User: How can a small helical binder grip a surface where greasy side chains lie among lysines and glutamates, charges that are costly to bury without a partner? My target is a bacterial tetratricopeptide repeat protein.

Target sequence: MRSSIGSLLLTGLLLTSLASVWAKEVNFDEVLKNGNYMLQIGESEKAAAFFAAKVKKYPSSGACHTALGRALKRLGKLDQAKEEFKQATEVEPTFPDGFYEYGVLSESDKQWTQAAQAFEKYLELKPENAQRRTIEDRIQYCKGQ

Starting minibinder, 63 residues: QLEQTEQYTLNVLQRVQEHRDAGYDPDFVENSLEFARMMLEYILEERAATGDDSPSPVAAALQ

Computed backbone of the complex, before any changes:
């Protein structure tokens, strides 16, 4: 009887988490294209504001977090960019680009273990990447530090 | 570049109209209108900087 009450609480927390994930099945292609157009024309501040609104609406989207992080990086806000890339890897562990971007900024900060792990996850998610050999060399460099 | 940005924004707004006519995705419509309002701000700034006082077709389309 006592273990059944504990199991119901854990099940309730798990179901709440799964319910929040289902909003991620929305197709973001057009939204991200439009924000990326703002970046293309040099309107990086407008792009960051646009993507920040999307992160607020879709907080579990790795794509939205990554897009905001890239816009923040264009503005030179590297600490904020790195936090958004980290969020992308946590909210959507199957989204590859968040790991790549987090790896790059972790490497720049000389967080060698974090960078290597992020790049390894990226290659796991994208095994036929045109930059695979270059990223493998970066992983080995990070591991030797 | 401004002329291309106006045309790109008009194309986004045309797709909003097509969505409304065909049974629409409200997230697509909301996000497209949000983009177009931000682009109108940019367009009006660029027109002011070059002394262009002609009406913006993006402004008309958002009315």
């Amino acid at each position: 009887m006592r273990s059944s009450i504990g199991s119901l609480l854990l099940t309730g927390l798990l179901l709440t988490s799964l319910a929040s994930v289902w909003a991620k099945e929305v197709n973001f292609d057009e939204v991200l294209k439009n924000g990326n157009y703002m970046l293309q024309i040099g309107e990086s501040e407008k792009a960051a504001a646009f993507f920040a609104a999307k992160v607020k609406k879709y907080p579990s989207s790795g794509a939205c977090h990554t897009a905001l992080g890239r816009a923040l990086k264009r503005l030179g806000k590297l600490d904020q960019a790195k936090e958004e890339f980290k969020q992308a890897t946590e909210v959507e562990p199957t989204f590859p680009d968040g790991f790549y971007e987090y790896g790059v900024l972790s490497e720049s900060d000389k967080q060698w273990t974090q960078a290597a792990q992020a790049f390894e996850k990226y290659l796991e998610l994208k095994p036929e990447n045109a930059q695979r050999r270059t990223i493998e060399d970066r992983i080995q460099y990070c591991k030797g530090q | 570049q401004l002329e291309q940005t106006e045309q790109y924004t008009l194309n986004v707004l045309q797709r909003v109209q097509e969505h409304r006519d065909a049974g629409y995705d409200p997230d697509f419509v909301e996000n497209s209108l949000e983009f177009a309002r931000m682009m109108l701000e940019y367009i009006l700034e660029e027109r002011a900087a070059t002394g262009d006082d002609s009406p913006s077709p993006v402004a008309a389309a958002l009315q």

Advisor: The starting design lays helix 2 across the target's Met38, Ile41 and Phe50, with acidic side chains reaching the target's Lys46, Lys54 and Lys57. Helix 1 meets the target's Glu30, Asn34 and Tyr37. All structures and effects on binding discussed here are computed, not measured.

User: What does N31D do in helix 2?

Advisor: It is predicted to be severely damaging. The binder's Asn31 rests against the target's Val31 and hydrogen-bonds to its Lys54, whereas the variant has no reliable placement. An acid near a lysine looks reasonable, so these contacts do not explain the result. The starting design stays.

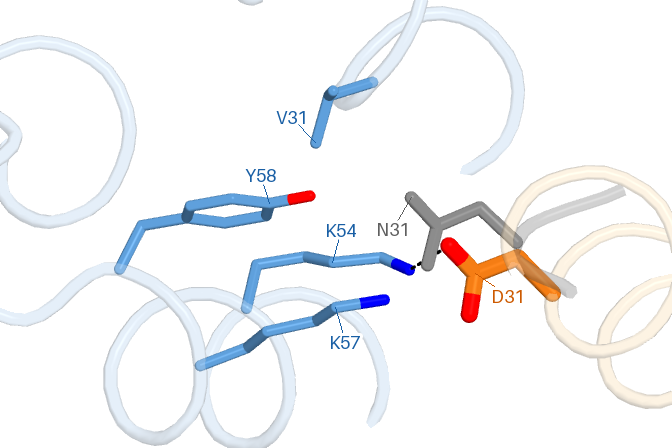
N31D, with the old side chain gray, the new one orange, and target Val31, Lys54, Lys57 and Tyr58 blue. Here and below, any dashes link polar atoms that lie close in one sampled model; some don't hold up in repeat predictions, and the text doesn't count them.

User: And T5P, in helix 1?

Advisor: The modelled interface improves, making this the best design so far. The binder's Thr5 hydrogen-bonds to target Tyr37; Pro5 instead leans on target Ile41, while the backbone of binder Glu3 takes up a bond to Tyr37. Proline is often accommodated near the start of a helix, and here its ring may suit the nonpolar neighbor.

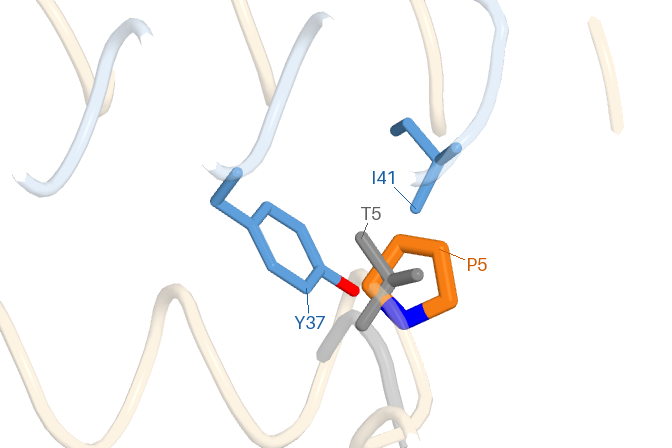
T5P beside target Tyr37 and Ile41.

User: With Pro5 carried forward, what about E34K in helix 2?

Advisor: This variant is expected to be a much weaker binder. The binder's Glu34 lies against target Phe50 and forms a salt bridge with target Lys54. With lysine there is no dependable bound arrangement, plausibly because attraction turns into repulsion.

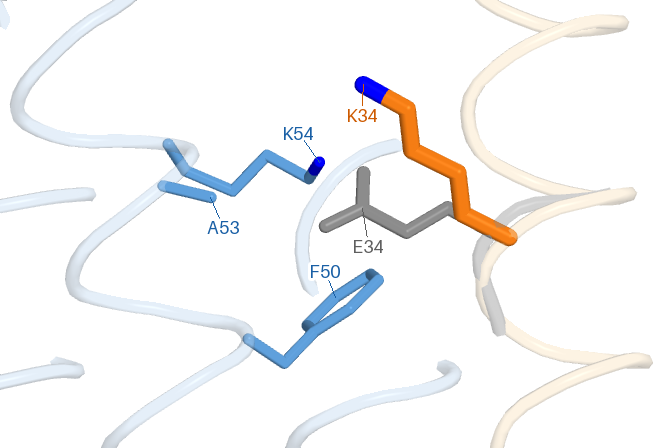
E34K laid onto the earlier design's pose, with target Phe50, Ala53 and Lys54.

User: How does Y8D fare in helix 1?

Advisor: It is predicted to bind far more weakly. The binder's Tyr8 hydrogen-bonds to target Asn34 and sits against target Tyr37. The variant's position is uncertain, but aspartate probably lacks both the reach and the broad surface for that job.

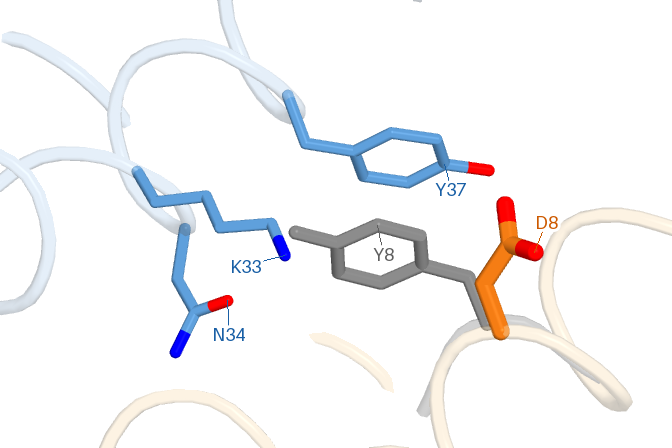
Y8D overlaid on the earlier pose, near target Lys33, Asn34 and Tyr37.

User: What about V12F, a turn along that helix?

Advisor: The modelled interface deteriorates sharply. The binder's Val12 only grazes target Asn34, and with phenylalanine no convincing complex emerges. There may be too little room for a ring, though such a light contact leaves the cause open.

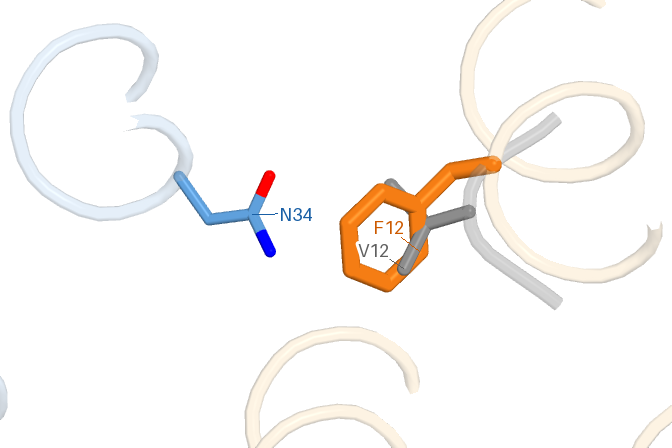
V12F superimposed on the earlier pose, beside target Asn34.

User: What happens with Y8N?

Advisor: It is expected to be a weaker binder than the best design so far. The binder's Asn8 still touches target Tyr37, but the hydrogen bond to target Asn34 is gone. An amide can make such bonds, so its shorter reach is the likely problem.

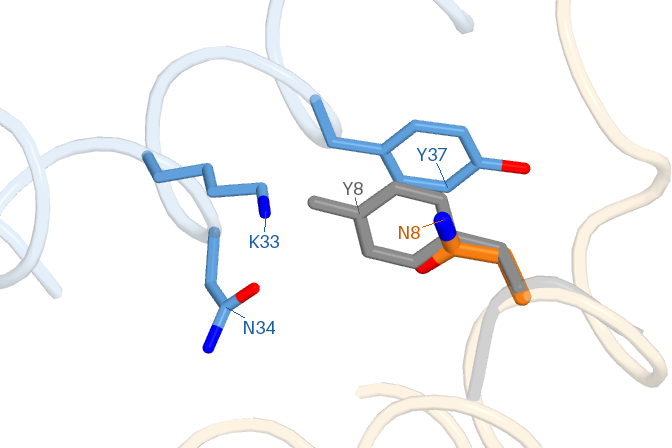
Y8N with target Lys33, Asn34 and Tyr37.

User: And E34L?

Advisor: This swap is predicted to be highly damaging, leaving the binder without a trustworthy placement. Leucine could in principle cover target Phe50, but it cannot replace the salt bridge from binder Glu34 to target Lys54. Together with E34K, this suggests that the negative charge itself matters.

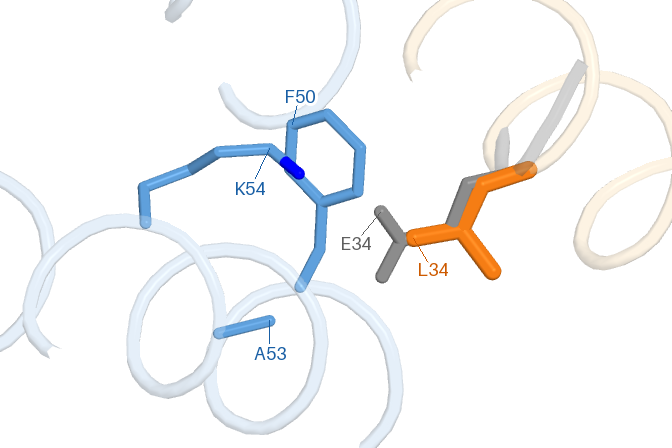
E34L laid onto the earlier pose, with target Phe50, Ala53 and Lys54.

User: What does Y8L do?

Advisor: The variant is predicted to bind much more weakly, and how it would sit is unresolved. Leucine offers neither an aromatic face for target Tyr37 nor a hydroxyl for target Asn34. Acidic, neutral polar and aliphatic replacements all fall short, suggesting that binder Tyr8 serves through its combination of ring, length and polar tip.

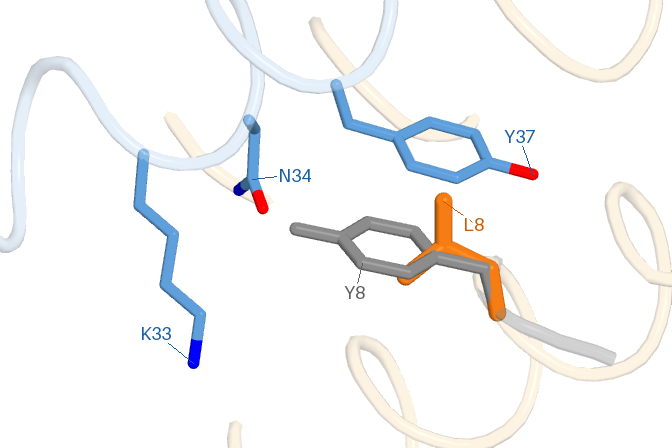
Y8L overlaid on the earlier pose, near target Lys33, Asn34 and Tyr37.

User: How about V12Y?

Advisor: A far weaker binder is expected. Where binder Val12 brushes target Asn34, tyrosine yields no credible docking. As with phenylalanine, bulk may crowd the target or disturb the binder's own helices, so a residue with little contact is not necessarily free to change.

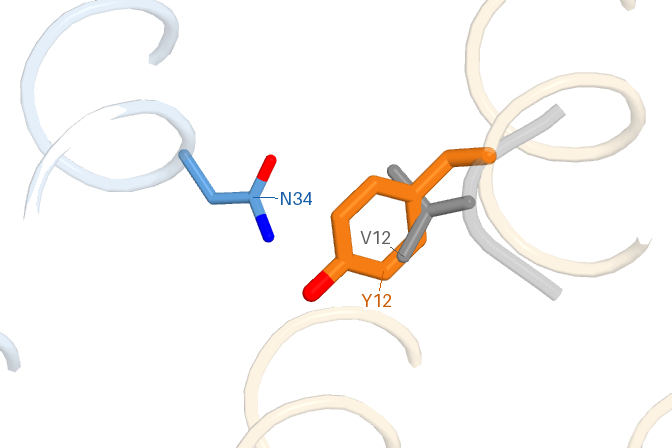
V12Y superimposed on the earlier pose, beside target Asn34.

User: What follows from M38W in the binder's helix 2?

Advisor: The modelled interface deteriorates. The binder's Met38 nestles against the target's Met38, Lys46 and Phe50, and tryptophan loses Phe50. Elsewhere, binder Glu30 loses its salt bridge to target Lys57, binder Phe35 leaves target Tyr37, and binder Met39 leaves target Met38. The rigid ring probably disturbs how the whole helix sits.

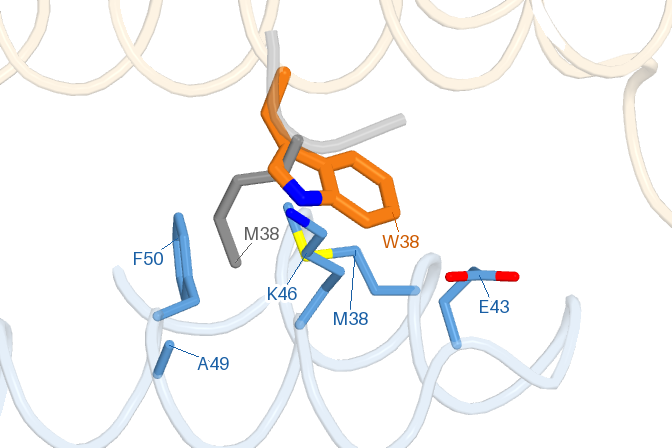
M38W among target Met38, Glu43, Lys46, Ala49 and Phe50.

User: And Y42H, further along helix 2?

Advisor: It is predicted to be very damaging. The binder's Tyr42 covers target Ile41 and the target loop residue Glu43, while histidine gives no well-defined complex. Its smaller, more polar ring may cover that edge poorly.

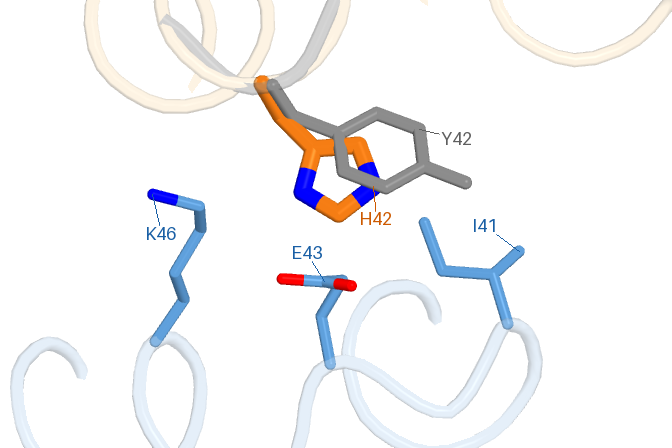
Y42H laid onto the earlier pose, with target Ile41, Glu43 and Lys46.

User: What about Y42W?

Advisor: This swap is predicted to be tolerated, with binding about unchanged. The binder's Trp42 stays against target Glu43 and adds a hydrogen bond to it, but gives up target Ile41. Gain and loss may cancel, and the best design so far keeps Tyr42.

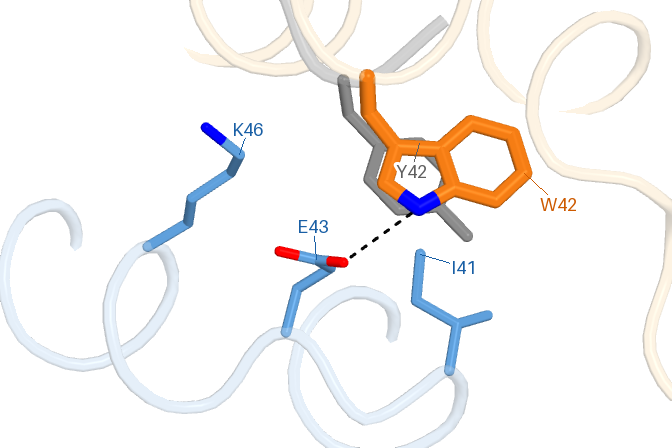
Y42W beside target Ile41, Glu43 and Lys46.

User: And Y42R?

Advisor: That variant is predicted to bind far more weakly. Arginine might seem a partner for target Glu43, yet no reliable arrangement replaces tyrosine's contacts with that residue and target Ile41. The swaps here suggest a need for a large aromatic surface, and nearby target Lys46 may also repel a positive charge.

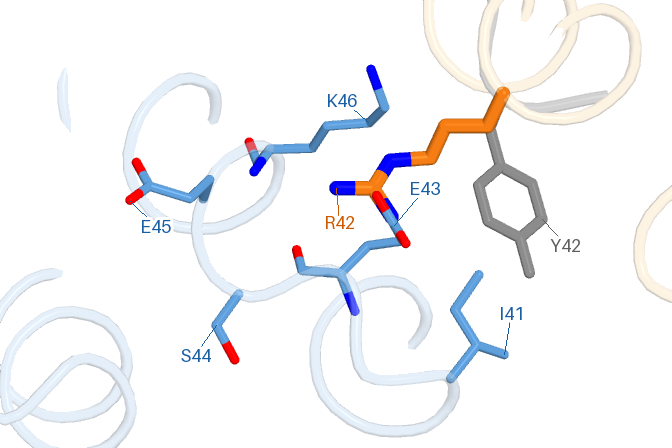
Y42R overlaid on the earlier pose, with target Ile41, Glu43, Ser44, Glu45 and Lys46.

User: What does F28Q do, early in helix 2?

Advisor: It is predicted to be advantageous, and T5P+F28Q becomes the best design so far. The binder's Gln28, like Phe28, only skims target Glu30, while binder Tyr8 gains packing against target Asn34. Glutamine may suit this polar rim better, but its own contacts do not explain the gain.

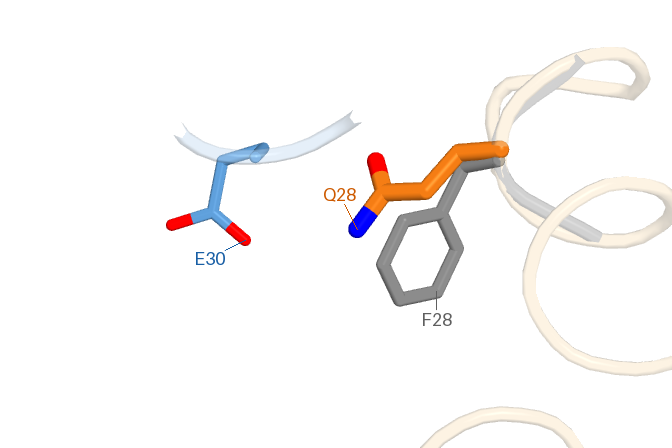
F28Q next to target Glu30.

User: What does N31D do on this design?

Advisor: Here it is predicted to bind more tightly, and the swap is carried forward. The binder's Asn31 hydrogen-bonds to target Lys54 and the backbone of target Val31. Asp31 fits against the target's Val31, Lys54 and Tyr58, forms salt bridges with Lys54 and Lys57, and hydrogen-bonds to Tyr58. Binder Arg15 also gains a salt bridge to target Glu30, and binder Met39 takes over from Phe35 in touching target Tyr37.

A carboxylate seems well matched to these lysines, yet the same swap is predicted to be severely damaging in the starting design. Its value apparently depends on T5P, F28Q or both, and these variants do not tell which.

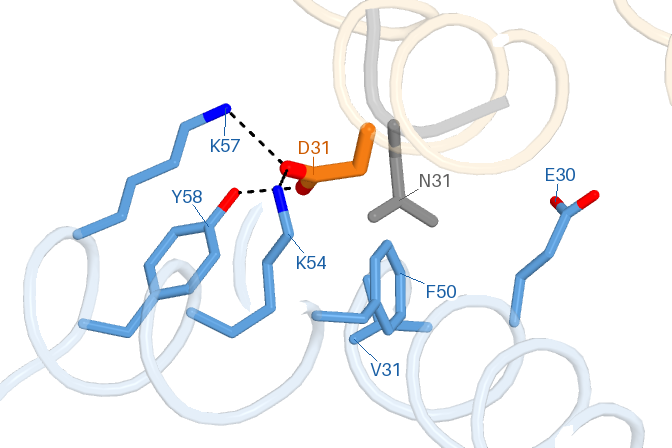
N31D among target Glu30, Val31, Phe50, Lys54, Lys57 and Tyr58.

User: From T5P+F28Q+N31D, how does D31S fare?

Advisor: The modelled interface deteriorates greatly. Of the network around binder Asp31, serine retains only a link to target Lys54, now a hydrogen bond. The binder shifts, its Glu34 loses the salt bridge to Lys54, and its Met39 leaves target Tyr37. In this design, Asp31 seems to hold the helix in register.

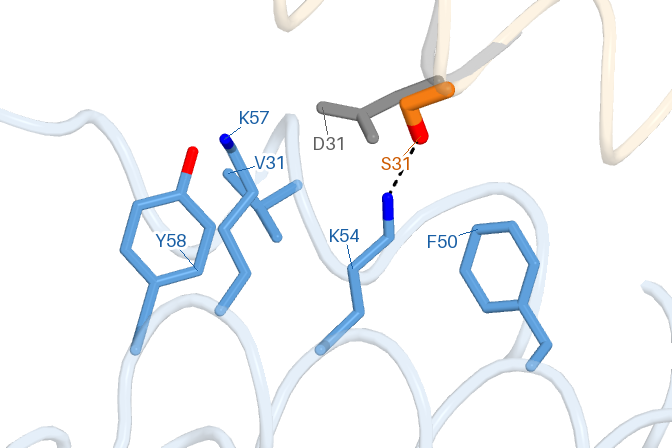
D31S with target Val31, Phe50, Lys54, Lys57 and Tyr58.

User: What about the neighboring swap S32M?

Advisor: It is predicted to be tolerated, with no clear change. The binder's Ser32 scarcely reaches target Glu30 and Asn34, while methionine settles against that glutamate. Binder Leu2 gains contact with target Ile41, and binder Tyr8 bonds to the backbone of target Lys33. These additions bring no evident benefit, so Ser32 stays.

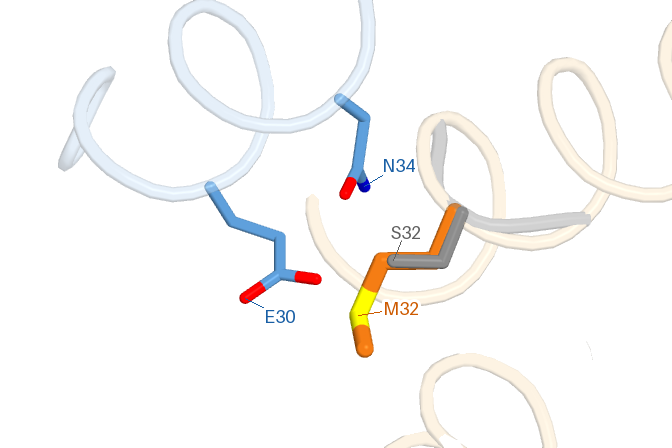
S32M beside target Glu30 and Asn34.

User: And M38E?

Advisor: This is expected to be a much weaker binder. The binder's Glu38 still touches target Met38 and forms a salt bridge with target Lys46, but loses methionine's contact with target Phe50. Binder Asp31 also loses its packing against target Val31 and Lys54 and its bond to target Tyr58. The new ion pair probably cannot repay placing a charge on a greasy patch; as with tryptophan, the setback accompanies losing Phe50.

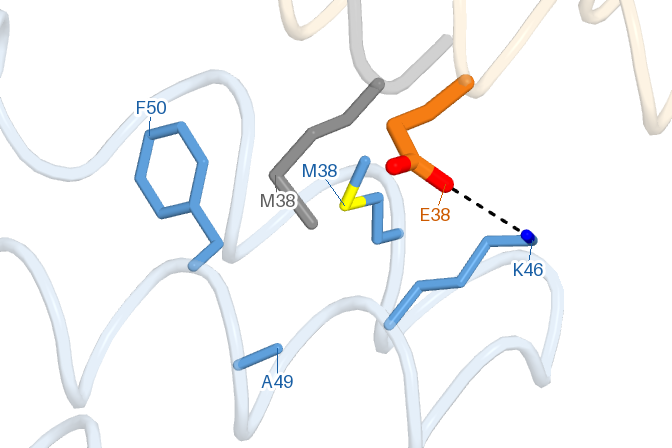
M38E among target Met38, Lys46, Ala49 and Phe50.

User: What happens with F35L, in the middle of helix 2?

Advisor: It is predicted to bind more weakly, so Phe35 stays. Leucine meets the same target residues, Asn34, Met38 and Phe50. Binder Leu2 even gains packing against target Ile41, as do binder Arg15 and His19 against target Glu30. The contacts do not account for the decline, though leucine may fill the space less fully than a ring.

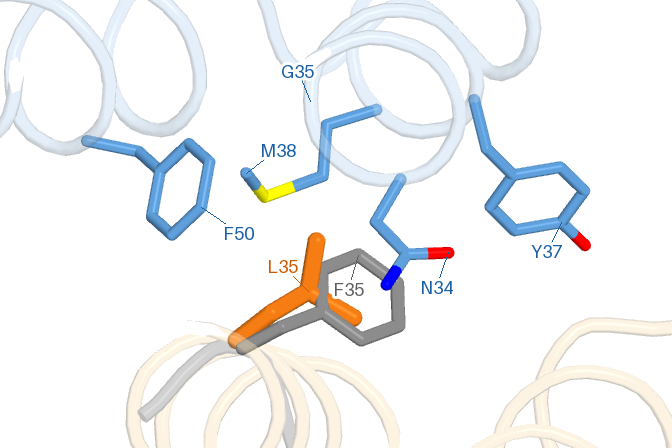
F35L with target Asn34, Gly35, Tyr37, Met38 and Phe50.

User: Which design comes out best overall?

Advisor: T5P+F28Q+N31D, which has a confidently modelled interface and is expected to be a much stronger binder than the start.

Its sequence: QLEQPEQYTLNVLQRVQEHRDAGYDPDQVEDSLEFARMMLEYILEERAATGDDSPSPVAAALQ

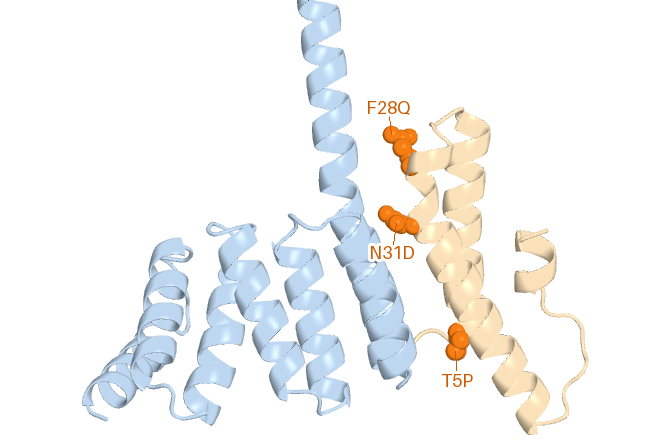
The whole final complex, with the target pale blue, the binder pale orange, and the side chains changed by T5P+F28Q+N31D as orange spheres.

User: What does this target want from a binder?

Advisor: The predictions favor a nonpolar center flanked by acids. The binder's Phe35, Met38 and Met39 cover the patch formed by the target's Met38, Ile41 and Phe50, with a ring preferred at 35 and a flexible, uncharged chain at 38. On one side, binder Asp31 engages target Lys54, Lys57 and Tyr58, and binder Glu34 shares Lys54, although Asp31 is favored only in the design already carrying Pro5 and Gln28. On the other, binder Glu41 and Glu45 pair with target Lys46. Those pairs, like that of binder Arg15 with target Glu30, are not probed by any swap.

At the edges, the predictions favor large aromatics on the binder: tyrosine at 8, against target Asn34 and Tyr37, and tyrosine or tryptophan at 42, by target Glu43. They disfavor aromatic bulk at binder position 12, serine at 31, loss of the acid at 34, leucine at 35, tryptophan or glutamate at 38, smaller side chains at 8, and histidine or arginine at 42.